# Fitting a nanobody to a TfoX C-terminal domain

Let's begin with an aspartate. It sat on a loop of our target, a TfoX C-terminal domain-containing protein from Bacilli, and the starting nanobody gathered its CDR2 around that negative charge.

Here was the target: MKISQMKNLGEVNEAKLNQVGIMNSESLIRLGTEQAFLKVRDLVDDGACMNFLLALEGAIQDVPKKEITSERKTALQAFYRQVCSEK

And here was the starting nanobody: QVQLQESGGGLVQPGGSLRLSCAASGSTSSINPMGWYRQVPGKERELVATITRTGRTEFADSARGRFTISRGNAKNTVYLQMNNLKPEDTAVYYCWSLSTGYYSTETWGQGTQVTVSS

In silico complex, binder last:
Amino acid sequence: MKISQMKNLGEVNEAKLNQVGIMNSESLIRLGTEQAFLKVRDLVDDGACMNFLLALEGAIQDVPKKEITSERKTALQAFYRQVCSEK
Amino acid sequence: QVQLQESGGGLVQPGGSLRLSCAASGSTSSINPMGWYRQVPGKERELVATITRTGRTEFADSARGRFTISRGNAKNTVYLQMNNLKPEDTAVYYCWSLSTGYYSTETWGQGTQVTVSS
């Protein structure tokens, strides 16, 4: 289905994902949260934030961002710090 | 880690039905979504159907209206009901899942052969 029909993702997020070749729900789900975030951040929007990372995860799981488990949120926060740090 | 085990494949006549089952084991609490892909020799694996823990489904056009997908109790088992089977449905069917533990990771089953022939 279209990206903008997924939970947590609207037309702005869809446009960013489309610019990196992620055109539909299957493509996003196959790539996974972390790699989709990196593509958009690296190629389209270097200001991509933790809220976008959580939106991707919730879209893939088909749940609101707040229903992502605390264990998974912790893993995503660690990933975010790792990829966003200057070292 | 997650393991997927398929069952239910086999030989069936055109117009017949089969039900495929896939059971996930291991660290299954992080699995969402699950589904089925198929592969004909010489071609890439293609989507058949997926289902999330919330029950949202997606189908390839070739499967829409003939196939249904469901998840069992506890959401660690997925079923593909295939009706009105045609020779072009002949393929190896792979169970697939996305695990979201530490990092998003695909898991594939070993595959089960479905053959539709007279």

Every structure and binding effect here was computed, not measured, and could be mistaken.

That aspartate was the target's D62, held by the binder's T52, T54 and R56. The binder's W96 lay against target I29 and R30, while its S104 hydrogen-bonded to target E34 and R72. Each mutant was made from the current lead, initially this design.

## R56N+Y103I

All told, the R56N+Y103I mutant was predicted to bind far more weakly. In CDR2, R56 had formed a salt bridge with target D62 and a hydrogen bond to the backbone of target A59. In CDR3, Y103 had rested against target E34 and F79. The mutant had no reliable pose, and the swaps could not be judged separately.

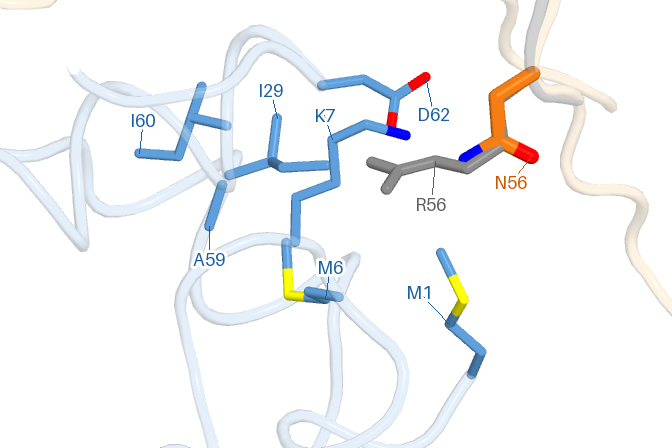
R56N overlaid on the earlier pose near target M1, A59 and D62, with the old side chain gray, the new one orange and target residues blue. In every panel, a dashed line is a polar contact in that particular model; the discussion ignores those that don't recur across predictions.

## T54D+T100I

Once T54D+T100I was introduced, the nanobody became a much weaker binder in the prediction. T54 in CDR2 had hydrogen-bonded to target D62, and T100 in CDR3 had touched target E57 and R72. No dependable pose emerged. An aspartate beside D62 plausibly brought repulsion, though the isoleucine may also have hurt.

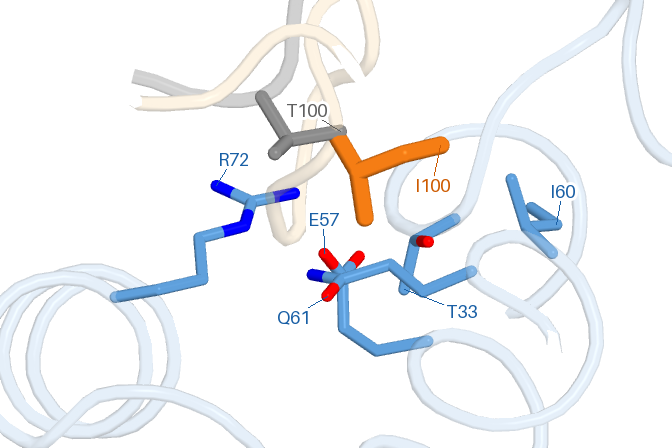
T100I overlaid on the earlier pose near target E57, Q61 and R72.

## Y103I

In the Y103I mutant, predicted recognition of the target was far poorer than in the current lead. The tyrosine had covered target E34 and F79 and hydrogen-bonded to Q35; isoleucine only grazed target E34 and R72. Losing the ring and its hydroxyl probably accounted for the cost.

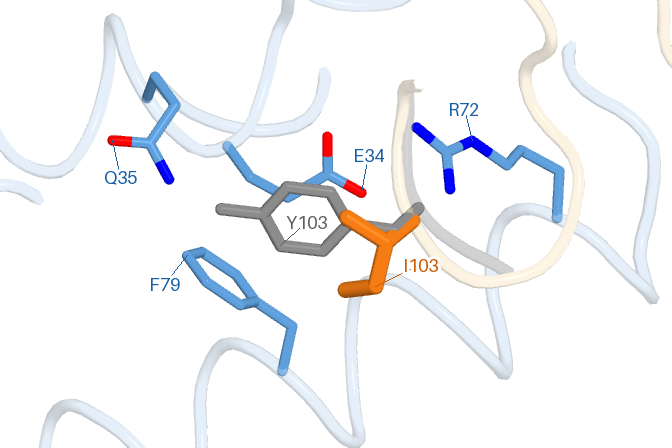
Y103I with target E34, Q35, R72 and F79.

## T52Y+R56N+Y103I

T52Y+R56N+Y103I was worth a look, because it improved predicted binding and became the current lead. In CDR2, Y52 kept threonine's contact with target D62 and also reached I29. N56 replaced the salt bridge to D62 with a hydrogen bond, I103 leaned on target E34, and the binder's N32 gained a hydrogen bond to target Q61.

Now recall that R56N+Y103I had fared badly. The only difference here was T52Y, so it earned the credit in this setting, perhaps because its ring spanned the gap between I29 and D62.

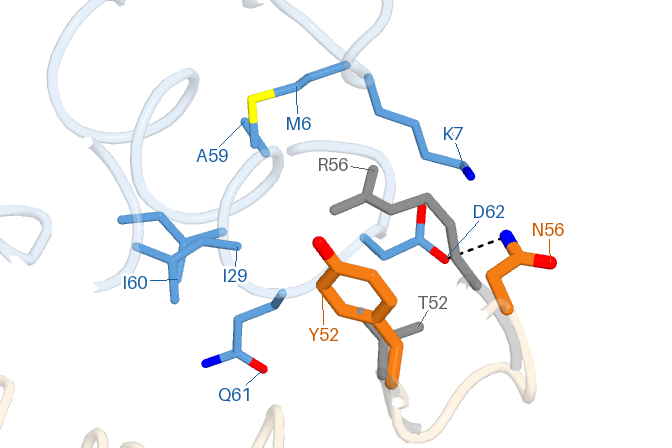
T52Y and R56N with target I29, Q61 and D62.

## Y52V

The Y52V mutant, built from the current lead, was by far the weaker predicted binder. It could not be placed with confidence. Valine is hydrophobic but short, and presumably could not reach both target I29 and D62 as tyrosine had.

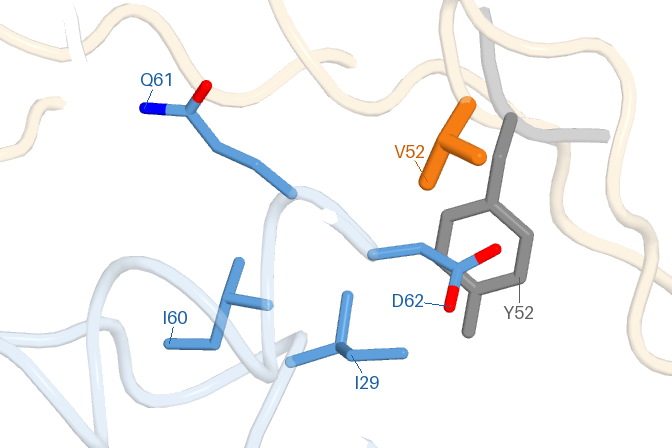
Y52V with target I29, I60, Q61 and D62.

## N32V+N56R

For N32V+N56R, the prediction was impaired binding. In CDR1, valine still touched target Q61 but gave up asparagine's hydrogen bonds to it. R56 recovered its salt bridge with target D62, yet brought its positive charge near target K7, and the binder's Y52 lost contact with target I29. Either swap could have been responsible.

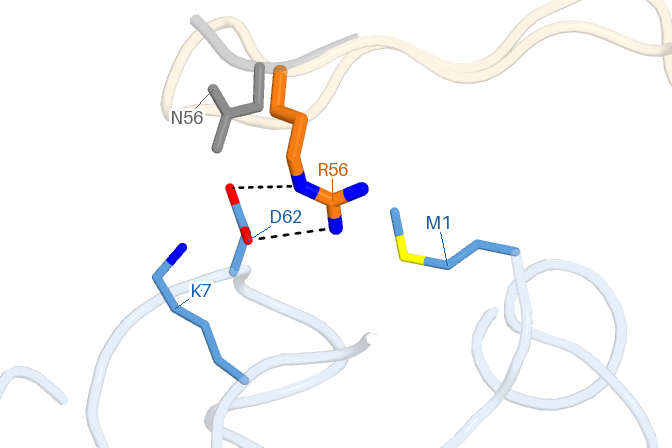
N56R with target M1, K7 and D62.

## L98H

All told, the L98H mutant was predicted to bind more strongly, and it became the current lead. This CDR3 leucine had only brushed target I29 and I60. Histidine settled against both and hydrogen-bonded to the I29 backbone, suggesting that a flat ring with polar atoms suited this patch. The binder's E106 also gained packing against target R30, although its T100 lost hydrogen bonds.

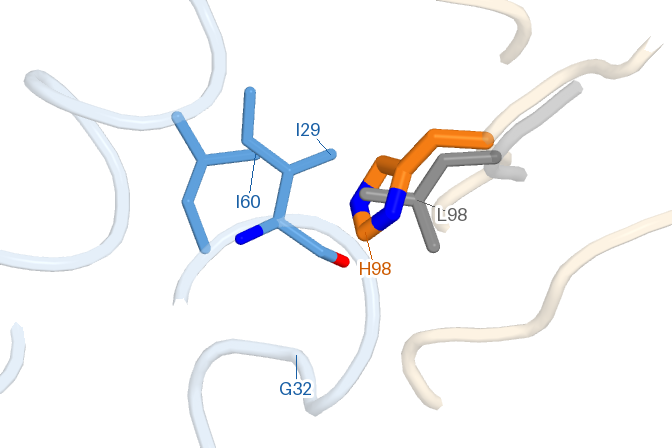
L98H with target I29, G32 and I60.

## T100K+S104Y

With T100K+S104Y introduced into CDR3, the nanobody became a far weaker predicted binder, without a convincing pose. T100 had lain against target R72, and S104 had hydrogen-bonded to target E34 and R72. Lysine may have repelled that arginine, or tyrosine may have been too bulky for serine's place.

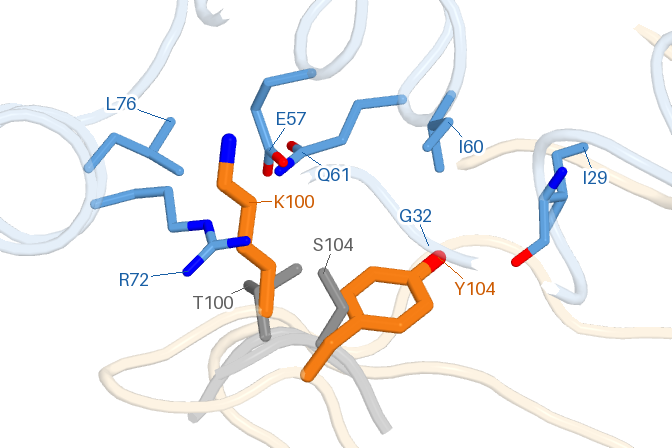
T100K and S104Y overlaid on the earlier pose near target G32, E57 and R72.

## T54S+E58R+Y102R

In the T54S+E58R+Y102R mutant, computed recognition was poorer than in the current lead. In CDR2, S54 kept the hydrogen bond to target D62 but lost the packing, and R58 stayed against target M1 without glutamate's hydrogen bond to S25. Position 102 in CDR3 remained marginal. The framework's Y37 also lost its hydrogen bond to target E26, so scattered losses may have added up.

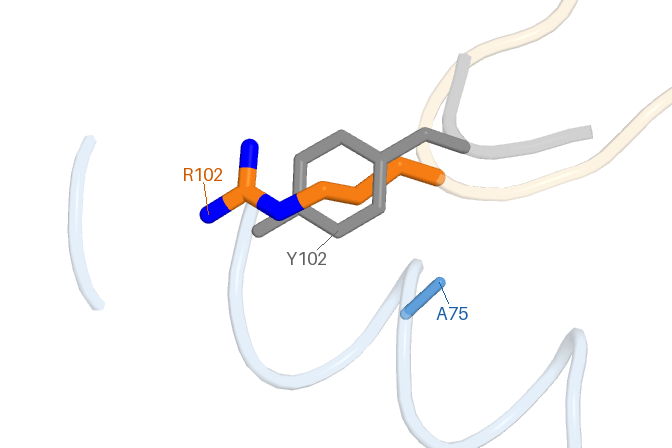
Y102R with target A75.

## N32G

N32G deserved a look, because it left predicted binding about where it was. Glycine scarcely met target Q61, whose backbone the asparagine had hydrogen-bonded. Meanwhile the binder's P33 and Y52 picked up contact with target I60, possibly compensating. The current lead kept N32.

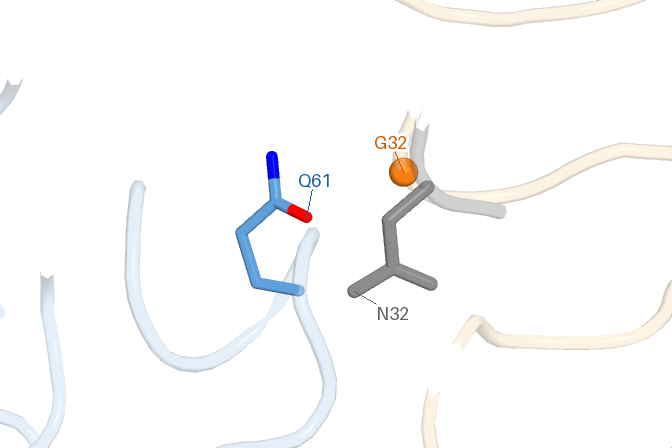
N32G with target Q61.

## E106M

Built from the current lead, the E106M mutant was the weaker binder as modelled. Methionine lay against target I29 and R30, but this CDR3 position lost its salt bridge to R30. The binder's W96 also slipped off R30, and H98 lost its hydrogen bond to target I29. Apparently, hydrophobic contact did not repay the loss of charge pairing.

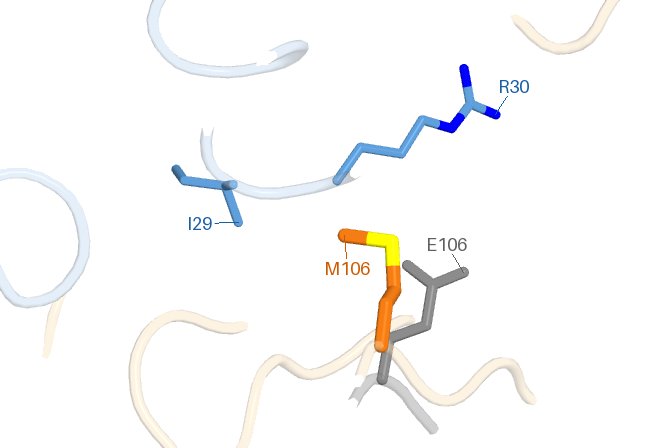
E106M with target I29 and R30.

## T50I+Y102P

The prediction for T50I+Y102P was improved binding, and both swaps were carried forward. In CDR2, I50 lightly touched target E26 and I29, where threonine had made no lasting contact. In CDR3, Y102 had by now only skimmed the target, whereas the backbone of P102 hydrogen-bonded to target R72. The binder's S104 added contact with target G32 and a hydrogen bond to the T33 backbone. Proline may have steadied the loop, but neither swap was tried alone.

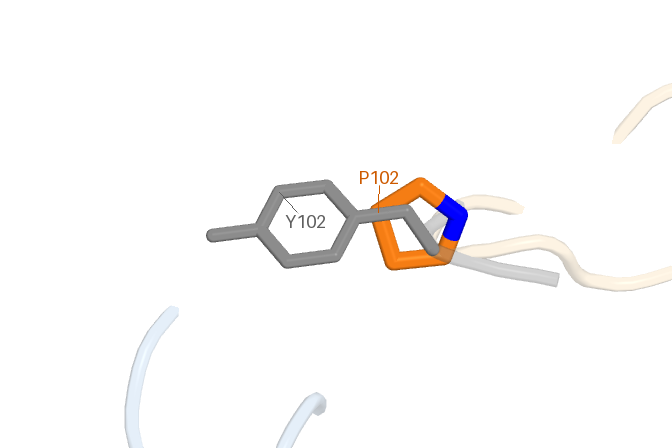
Y102P, with no target residue near enough to draw.

## Y52F+S104T

All told, the Y52F+S104T mutant was expected to bind far more weakly. Notice how conservative these swaps were. F52 still contacted target I29 and D62. T104 kept the hydrogen bonds to target E34 and R72, but lost hold of G32 and T33, perhaps through crowding by its extra methyl group. Elsewhere, the binder's Y37 left target E26, and H98 shifted from target I29 to R30. These contacts did not fully explain so large a drop.

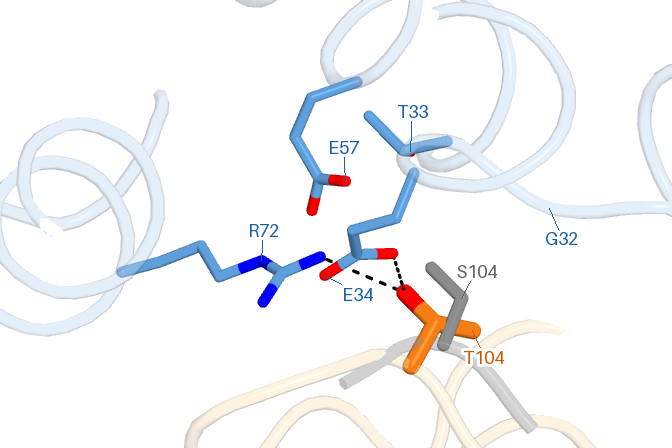
S104T with target G32, T33, E34 and R72.

## Y52N+T100A+P102R

Once Y52N+T100A+P102R was in place, predicted binding became much weaker, and no trustworthy pose remained. The swaps removed the ring spanning target I29 and D62, trimmed a side chain touching target R72, and replaced proline with a positive residue near that arginine. Any of these could have contributed.

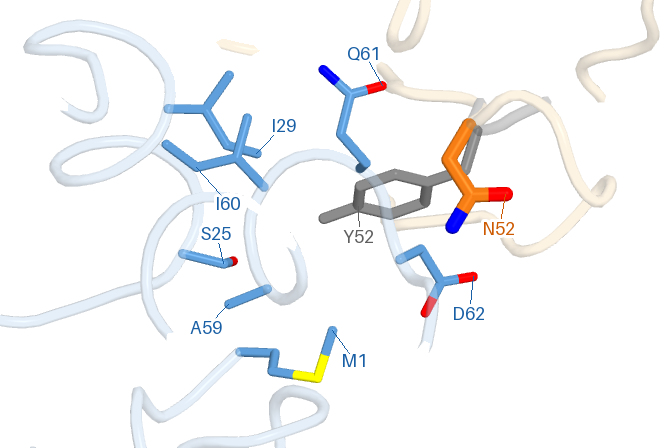
Y52N overlaid on the earlier pose near target I29, I60 and D62.

## Y52G+S104F

In the Y52G+S104F mutant, modelled recognition was far poorer than in the current lead. The pose was uncertain, so we had only chemistry to go on. Glycine offered no side chain to target I29 and D62, and phenylalanine put bulk where serine's hydroxyl had engaged target E34 and R72.

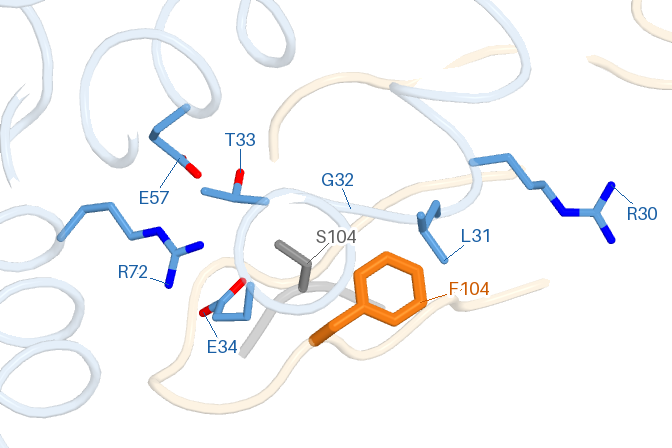
S104F with target G32, T33, E34 and R72.

## Y52Q+T54A+I103V

Y52Q+T54A+I103V merited a look, because it greatly impaired predicted binding. Glutamine lacked tyrosine's ring, alanine lacked the hydroxyl that had bonded to target D62, and valine offered less surface to target E34. With no settled pose, these remained possible explanations only.

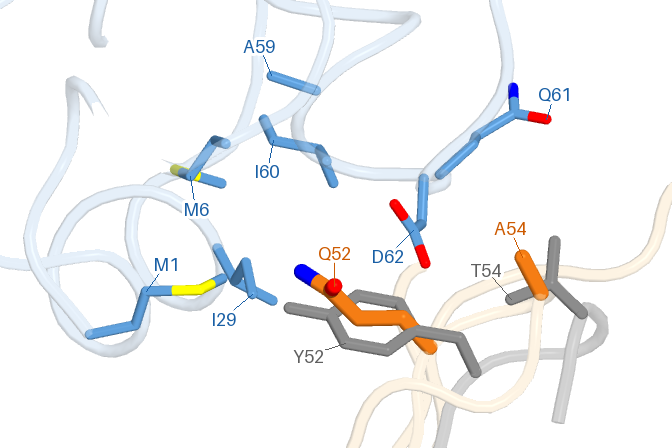
Y52Q and T54A with target I29, Q61 and D62.

## What the predictions favored

The best design overall carried T50I+T52Y+R56N+L98H+Y102P+Y103I. It was predicted to bind far better than the start, with a confidently modelled interface.

Its sequence was: QVQLQESGGGLVQPGGSLRLSCAASGSTSSINPMGWYRQVPGKERELVAIIYRTGNTEFADSARGRFTISRGNAKNTVYLQMNNLKPEDTAVYYCWSHSTGPISTETWGQGTQVTVSS

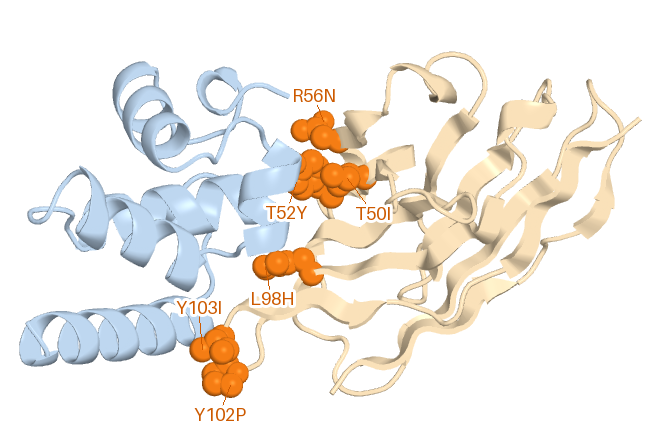
The whole final complex, with the target pale blue, the binder pale orange and side chains changed from the start as orange spheres.

So what did this target want? Around its I29, I60 and D62, the predictions favored rings: tyrosine at binder position 52 and histidine at 98, with T54 and N56 hydrogen-bonding to D62. Target R30 was best served by a negative partner, E106, alongside the binder's W96 and W108. At target E34 and R72, they favored a small hydroxyl side chain, S104, and the nearby P102, which arrived together with I50. The binder's N32 appeared dispensable.

The predictions argued against neutralizing binder position 106, and against Y103I without Y52. Every mutant that replaced Y52 or enlarged S104 fared far worse, although only Y52V was tested alone. Like charges near target D62, K7 or R72 also looked best avoided, on the weaker evidence of combined swaps.